# Minibinder variants against B1L550

The target was the protein with UniProt accession B1L550, or possibly one domain of it.

Target sequence: MRLPEELLERARDIHSEAPSHRIKLDRVGSFGLKVPVEFKGFLLLAEADVWVSLPEGRRGVDLSRQVEAIYELSNPPKDPFSLCREAAISLLEKLNYADSSGVSIRFDAPLQDGESLKYYGVEISSIASDEIINKIRVEILGMTACPCTAELIRAYKSSEIAATHTQRSLGILEVSTKAEHPDPDKLASIIERAMSSPLRTYTKRPDEGGLVIRSLSNARLAEDVVREMIHLFLEEFGHLPEDTHILAAVRSMESVHMHDIYAERSFSLDEIRKEISSH

Starting binder sequence: SEFTVEAEINGVRIRIEVTVNGREIKITVTIEKDGRRFRWMYTRIDPEKLAKYLEEIERIIKVYGVDPEEVKRLIEEVRRLIEEILERL

Here is the predicted structure of the unmutated complex.
Amino acid sequence: MRLPEELLERARDIHSEAPSHRIKLDRVGSFGLKVPVEFKGFLLLAEADVWVSLPEGRRGVDLSRQVEAIYELSNPPKDPFSLCREAAISLLEKLNYADSSGVSIRFDAPLQDGESLKYYGVEISSIASDEIINKIRVEILGMTACPCTAELIRAYKSSEIAATHTQRSLGILEVSTKAEHPDPDKLASIIERAMSSPLRTYTKRPDEGGLVIRSLSNARLAEDVVREMIHLFLEEFGHLPEDTHILAAVRSMESVHMHDIYAERSFSLDEIRKEISSH
Amino acid sequence: SEFTVEAEINGVRIRIEVTVNGREIKITVTIEKDGRRFRWMYTRIDPEKLAKYLEEIERIIKVYGVDPEEVKRLIEEVRRLIEEILERL
């Protein structure tokens, strides 16, 4: 049943009233929206959150306008990064009582893996006020090999056995910047290159053997994976604004333990450059 | 090489600052409407992706309810100037 539109002229506009308790709110929005996006020629189903700030003098947010804004921009499907930035700016302009807006978009990104595909996690956000802050988080699995066990086994049978435990490790890069979102494929590549070896969707036995040998030849502590991620990040993205903030982390699902190992470093570009140049 | 293009369209002031250093392109956009200022930037645009980012900038400016043909002409002028600088390299 559709109600007569003439009732809009007679009804109170509840949203524009002052609230009983004049308290500003930081995020009021619609979360878990399904939106189509186009990424590298793939049509993907993404999940989006949209929000705005709410001043202390306004009772409610026009939530249907938030949803309408992102869906209008998502049809036809387009690049999720452009969608994220454009939607955040559009929300701020359309809901002009807000002093900030935000959009986040989450999807699994395809990555070529031989004749097949593999996927890695991407979450992007854009927060607009008098400027825009763009954030991207990339998560991808790789293989790590323990150098401590490798050295111990080498010492036991120095000419006969090359072995250590290997495991899946989750690498994480998160970047918050005033500039455009970094290319997620480049972030994923940095993480994989910092690992002992990439993971494959499938391998045949000769290729699988090669991956294991590569992993053993490139055994790394979780701490050194994080250090390598930072080194490679600076080579590729050192051009970003100096107040760009980065988190680099590894969570290793150690094959010989009941628990995971975790290593993390967060920094600004300004901070890390000063740290490195002091040596 | 640097240049700035400024326009006022339907009471909205638009400033586009561009730096081209080698083949690296930086663009900063500032919009002011009704005393409210908004600014964003792109720090490293590949020339192959220039058209995509200029189209995004055009769409964002249009959100402010300005004449789309004037916005299009503004963006085309920015593209032309960038391409002229790149051709000299």
């Amino acid at each position: 049943m559709r109600l007569p539109e003439e009732l809009l002229e007679r009804a109170r506009d509840i949203h524009s009233e002052a609230p009983s308790h004049r308290i500003k709110l930081d995020r009021v929005g619609s979360f878990g929206l399904k939106v189509p996006v186009e990424f590298k020629g793939f049509l993907l189903l993404a999940e989006a959150d949209v929000w705005v700030s709410l001043p202390e003098g306004r009772r409610g947010v026009d939530l249907s306008r938030q949803v309408e804004a992102i869906y209008e921009l998502s049809n036809p499907p387009k690049d999720p990064f452009s969608l994220c930035r454009e939607a955040a700016i559009s929300l701020l302009e359309k809901l002009n009582y807000a002093d900030s807006s935000g959009v986040s978009i989450r999807f699994d990104a395809p990555l070529q893996d031989g004749e097949s595909l593999k996927y890695y996690g991407v979450e992007i956000s854009s927060i607009a006020s008098d400027e825009i802050i763009n954030k991207i988080r990339v998560e991808i699995l790789g293989m790590t090999a323990c150098p401590c066990t490798a050295e111990l086994i080498r010492a036991y049978k120095s000419s006969e056995i090359a072995a250590t435990h290997t495991q899946r490790s989750l690498g994480i890069l998160e970047v918050s910047t005033k500039a455009e979102h970094p290319d997620p494929d480049k972030l994923a590549s940095i993480i994989e290159r910092a690992m002992s070896s990439p993971l494959r969707t499938y391998t045949k036995r000769p290729d699988e053997g090669g991956l294991v040998i590569r992993s053993l030849s490139n055994a790394r502590l979780a701490e050194d994976v994080v250090r390598e991620m930072i080194h490679l990040f600076l080579e590729e993205f050192g051009h970003l604004p100096e107040d760009t903030h980065i988190l680099a982390a590894v969570r290793s699902m150690e094959s010989v333990h009941m628990h995971d190992i975790y290593a993390e470093r967060s920094f600004s570009l300004d901070e890390i450059r000063k740290e490195i140049s002091s040596h | 090489s640097e240049f700035t293009v400024e326009a006022e369209i339907n009471g909205v002031r638009i400033r586009i600052e561009v730096t081209v250093n080698g083949r690296e392109i930086k663009i900063t956009v500032t919009i002011e409407k009704d005393g409210r200022r908004f600014r964003w930037m792109y720090t490293r645009i590949d020339p192959e992706k220039l058209a995509k980012y200029l189209e995004e900038i055009e769409r964002i400016i249009k959100v402010y309810g300005v004449d789309p043909e004037e916005v299009k002409r503004l963006i085309e002028e920015v593209r032309r100037l960038i391409e002229e600088i790149l051709e000299r390299l």

All structures and binding outcomes described here were computed, and none was measured.

## The fourth strand and the helix

The first candidate changed the binder's Phe38 to Ile and Thr43 to Val, both on the fourth strand. Phe38 had rested against target Ile89, Leu92 and the stretch from Ala128 to Glu131. Thr43 had touched target Ala179 and Pro241 and hydrogen-bonded to Glu180 through both backbone and side chain. The modelled interface improved, and this design became the parent, the basis for further substitutions.

Ile38 kept only the contact with target Glu131, while Val43 kept Ala179 and the backbone bond to Glu180. Nearby, binder Arg39 gained a backbone hydrogen bond with target Ile132, binder Trp40 reached target Ile89, and binder Arg36 bonded to the backbone of target Leu92. A smaller side chain at 38 may have let the strand settle closer, although neither substitution was tested alone.

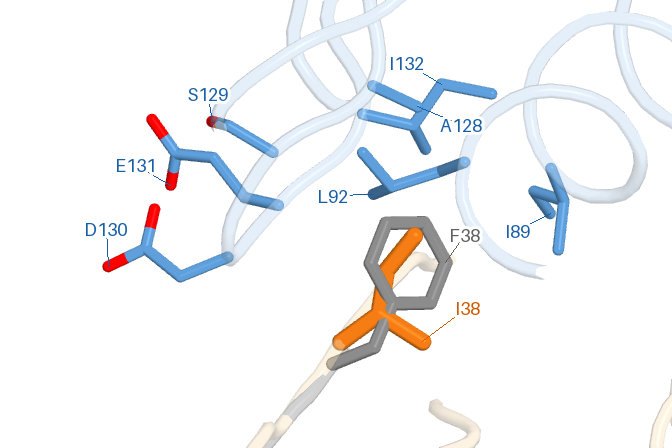
Phe38 to Ile beside target Ile89, Leu92 and Ala128 to Ile132, with the old side chain in gray, the new one in orange and target residues in blue. Each close-up shows one of several predicted models, with close polar atoms joined by dashes; the description keeps to bonds found in a majority of the models.

On the binder's helix, the next candidate combined Arg59 to Asn with Val63 to Met. Arg59 had formed a salt bridge with target Glu86, close to the like-charged Lys78, and Val63 had lain against target Ser90 and Glu93. The result was a large predicted loss. The binder could no longer be placed reliably, so its new contacts were uncertain. Losing the salt bridge or crowding the target helix with a longer side chain could each have been responsible.

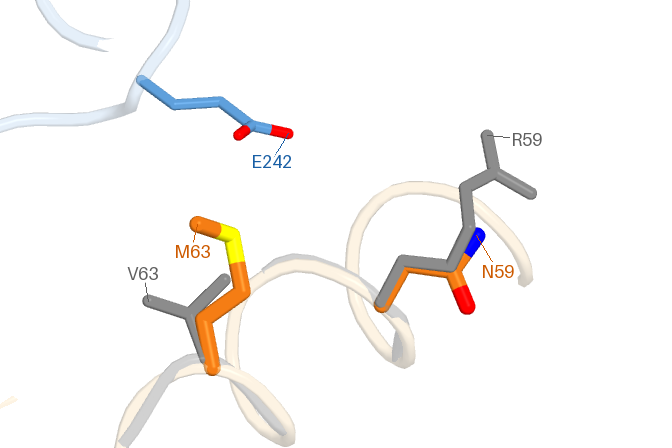
Arg59 to Asn and Val63 to Met near target Glu242, with the parent laid onto the new pose.

Another candidate changed binder Ile38 to Phe and Arg59 to Gln, replacing residues that had touched target Glu131 and Glu86, respectively. It was predicted to bind far worse, and no dependable arrangement emerged. Glutamine, like asparagine, lacks the charge to form a salt bridge with target Glu86, but the returning aromatic ring may also have contributed.

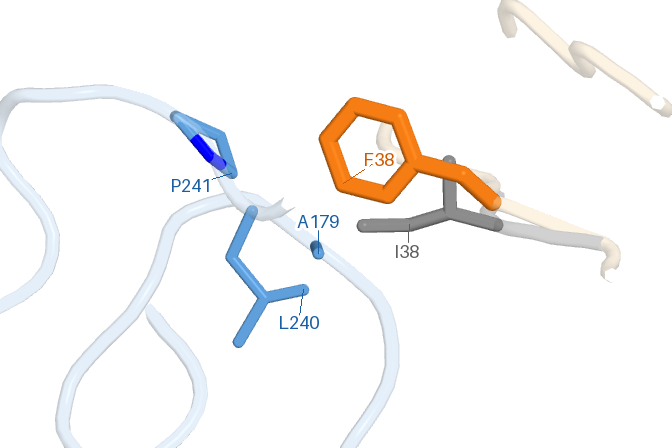
Ile38 to Phe with target Ala179, Leu240 and Pro241, the parent overlaid on the new pose.

Ile38 to Phe was then paired with Tyr53 to His on the binder's helix. Ile38 had contacted target Glu131, while Tyr53 had only grazed target Glu180. The modelled interface deteriorated sharply, leaving the binder's position unresolved and the parent in place. Phe38 was common to this loss and the previous one, but the starting design had accommodated it, so it could not be assigned the blame.

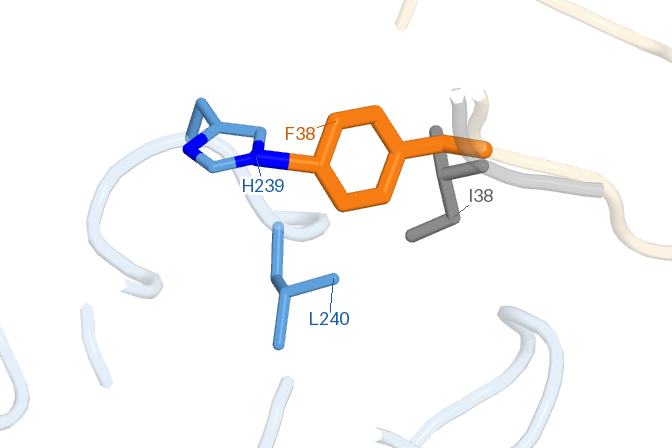
Ile38 to Phe with target His239 and Leu240, the parent superimposed on the new pose.

The following candidate changed binder Trp40 to Phe, Ile45 to Val and Val63 to Leu. Trp40 had sat against target Ile89 and Ile132, and Val63 against target Ser90 and Glu93. Ile45, in a loop, had no consistent partner. Together they gave a predicted gain, and all three were carried forward.

Phe40 retained both target isoleucines, Leu63 touched only target Ser90, and Val45 still had no steady contact. The smaller ring may have fitted the hydrophobic patch more comfortably, but the contacts did not reveal which substitution helped.

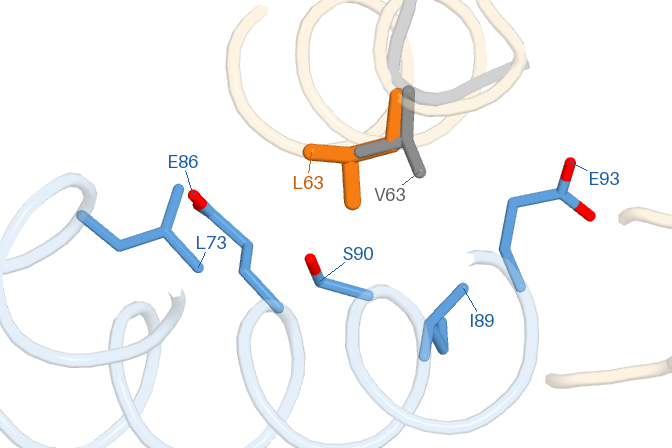
Val63 to Leu among target Leu73, Glu86, Ile89, Ser90 and Glu93.

## The strand pairing and the sheet behind it

Binder Arg39 to His altered a residue whose backbone had hydrogen-bonded to the backbones of target Asp130 and Ile132. Predicted binding fell steeply, with no trustworthy placement, and the substitution was dropped. Histidine can make the same backbone bonds, so these contacts did not explain the loss. Arginine's charge may have suited the acidic stretch at target Asp130 and Glu131.

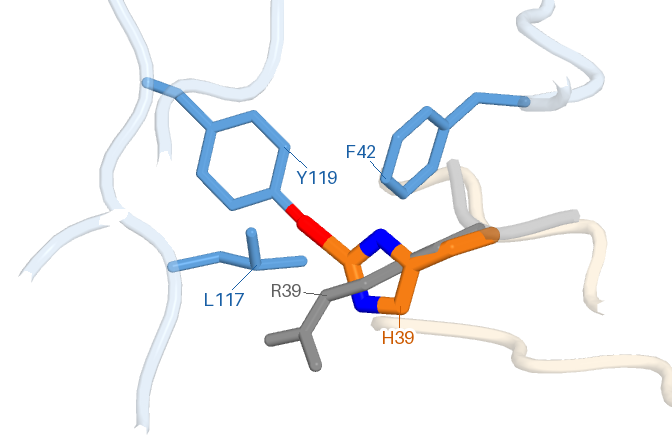
Arg39 to His with target Phe42, Leu117 and Tyr119, the parent laid onto the new pose.

On the binder's third strand, Glu24 to Asn replaced a residue with no lasting target contact. This candidate was predicted to bind much worse than the parent. Asn24 had no steady partner either, yet the binder adopted a different pose. An indirect effect on the sheet was possible, since asparagine is generally a poor strand former, but no contact accounted for it.

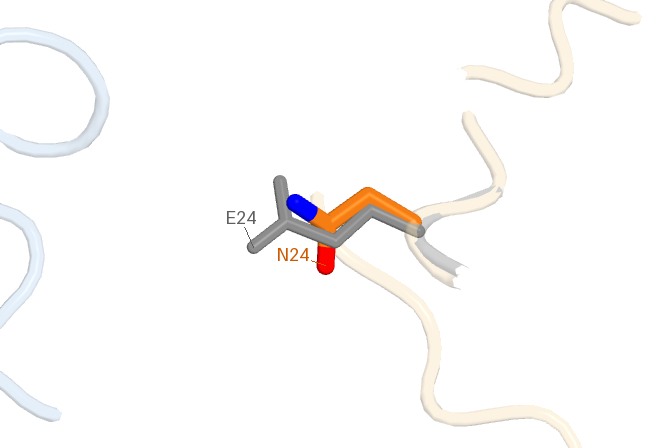
Glu24 to Asn, with the parent overlaid on the new pose and no target residue close enough to draw.

## The flanks of the interface

Binder Arg44 to Met replaced a fourth-strand residue that had leaned on target His239 and hydrogen-bonded to it. Predicted binding was essentially unchanged, and the parent was retained. Met44 only brushed target Glu180, while binder Val43 and Val45 took up contact with target His239. Binder Arg36 shifted its packing from target Leu92 to Asn96, and binder Ile38 and Phe40 lost touch with target Glu131 and Ile132, respectively. These gains and losses may have roughly cancelled.

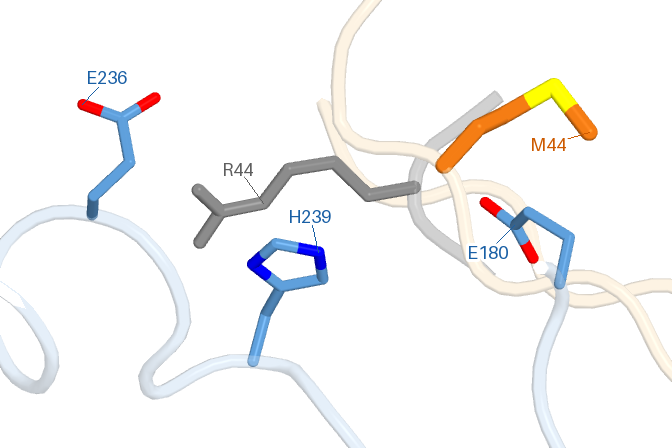
Arg44 to Met near target Glu180, Glu236 and His239.

Binder Tyr53 to His was next made alone. The tyrosine had made only glancing contact with target Arg85 and Glu180. A large predicted loss followed, with the binder in a different pose where His53 hydrogen-bonded to target Asp130. The larger ring may have supported the binder's helix in a way its light target contacts did not show. This substitution might also have sufficed for the earlier loss in which it accompanied Phe38.

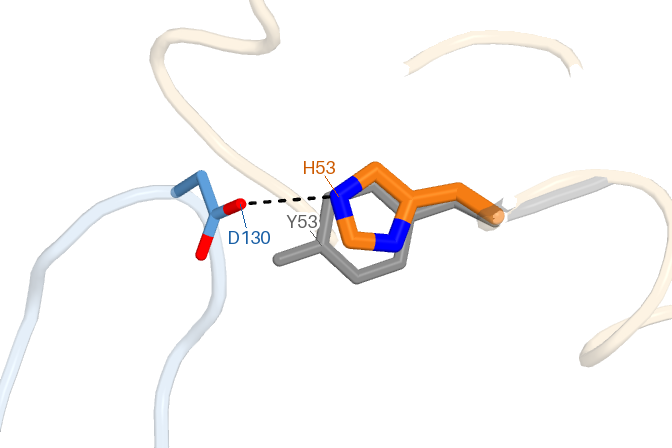
Tyr53 to His beside target Asp130, the parent superimposed on the new pose.

A further candidate joined binder Arg36 to His with Phe40 to Trp. Arg36 had lain along target Leu92 and hydrogen-bonded to the backbones of Leu92, Asn96 and Ala98, while Phe40 had covered target Ile89 and Ile132. The modelled interface deteriorated severely, and the binder found no reliable position. Tryptophan had been tolerated at 40 in earlier designs, making His36 the likelier cause. It was probably too short to reproduce arginine's hydrogen bonds.

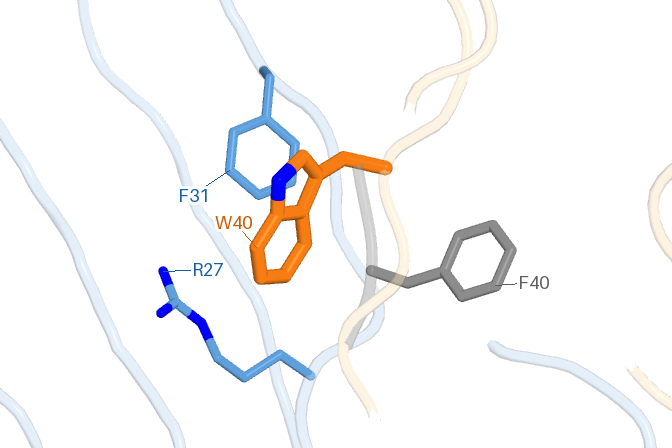
Phe40 to Trp with target Arg27 and Phe31, the parent laid onto the new pose.

Binder Arg44 to Ile again replaced the residue that had touched and hydrogen-bonded to target His239. The candidate was predicted to bind better and became the parent. Ile44 scarcely reached target Glu180, but binder Val43 now met target His239 and binder Arg36 settled against target Asn96. Binder Met41 exchanged target Ala179 for Pro241 and lost a backbone bond with Glu180, and binder Ile38 lost target Glu131.

Removing arginine could not by itself explain the gain, because methionine had made no difference. Isoleucine's β-branched side chain favors an extended backbone and may have steadied the end of the strand.

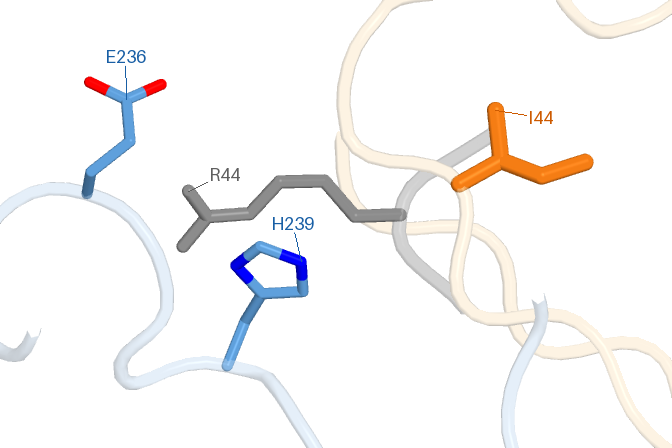
Arg44 to Ile near target Glu236 and His239.

## The helix face and the target loops

The next candidate changed binder Tyr53 to Asn and Glu56 to Asp. Tyr53 had by now rested against target Glu180. Glu56 had hydrogen-bonded to target Ser82, formed a salt bridge with Arg85 and lain against Ser82 and the like-charged Glu86. The pair brought a predicted loss and was not kept.

Asn53 hardly reached target Glu180. Asp56 preserved the salt bridge and stayed near target Glu86, but lost the packing and the bond to Ser82. Despite some new contacts elsewhere, binder Lys52 lost its salt bridge with target Asp79, and binder Phe40 lost target Ile89. Shorter side chains probably spanned the gap less well, though their effects could not be separated.

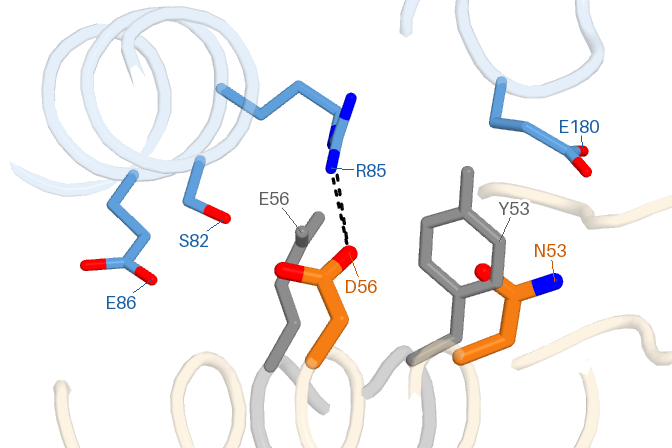
Glu56 to Asp and Tyr53 to Asn with target Ser82, Arg85, Glu86 and Glu180.

Binder Arg36 to Met replaced the side chain that had touched target Leu92 and Asn96 and hydrogen-bonded to their backbones and that of Ala98. Predicted binding became far worse, and the binder's placement was uncertain. Methionine offers length but cannot donate hydrogen bonds. Together with the histidine candidate, this suggested that arginine's guanidinium group anchored the binder to backbone carbonyls where the target helix ended.

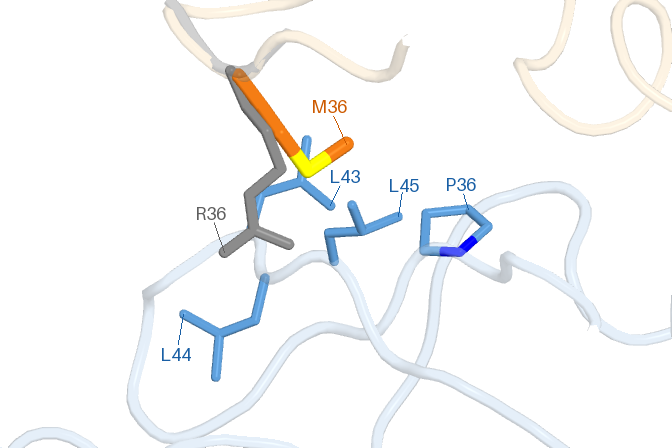
Arg36 to Met with target Pro36, Leu43, Leu44 and Leu45, the parent overlaid on the new pose.

Binder Met41 to Leu changed a residue that had sat against target Lys178 and Pro241. The modelled interface fared about the same, so methionine stayed. Leu41 touched target Lys178 and Ala179. Binder Arg37 gained a salt bridge with target Asp130, while binder Arg39 lost its backbone bond with target Ile132. Either hydrophobic side chain appeared adequate against this loop.

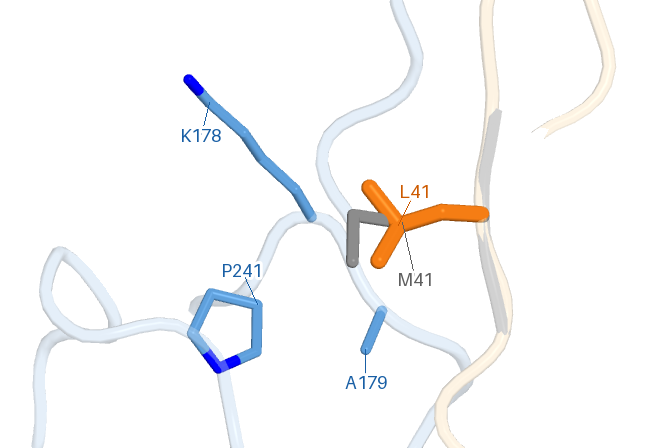
Met41 to Leu beside target Lys178, Ala179 and Pro241.

## The whole interface

The best design was the candidate that introduced Arg44 to Ile. It also carried Phe38 to Ile, Trp40 to Phe, Thr43 to Val, Ile45 to Val and Val63 to Leu. It was predicted to bind far better than the starting design, with a confidently modelled interface.

Final binder sequence: SEFTVEAEINGVRIRIEVTVNGREIKITVTIEKDGRRIRFMYVIVDPEKLAKYLEEIERIIKLYGVDPEEVKRLIEEVRRLIEEILERL

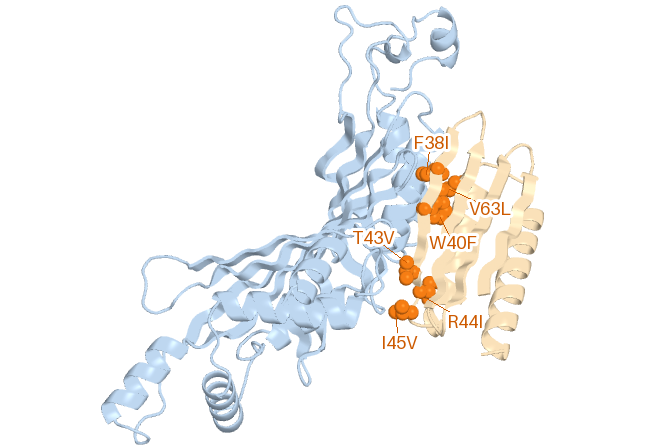
The final complex, with the target in pale blue, the binder in pale orange and side chains that differ from the start as orange spheres.

Along the binder's fourth strand, the predictions favored Arg36 for hydrogen bonds to the target backbone, Arg39 where the backbones paired, and Ile38 and Phe40 over the hydrophobic patch of target Ile89 and Ile132. They accepted Met or Leu at binder position 41. Near target Ala179, Glu180 and His239, they favored nonpolar, β-branched residues at binder positions 43 and 44, although only Ile44 showed its benefit in isolation.

On the binder's helix, the favored design matched Lys52, Glu56 and Arg59 to the opposite charges of target Asp79, Arg85 and Glu86. Binder Ile60, Leu63 and Tyr64 covered the target helix around Ile89 and Ser90, and binder Lys33 reached from the third strand to target Glu93. The predictions argued against the replacements tried at binder Arg36 and Arg39 and, from combined substitutions only, against neutralizing Arg59, shortening Glu56 or restoring Phe38. They also favored keeping binder Tyr53 and Glu24, where substitutions brought large predicted losses despite little or no direct contact with the target.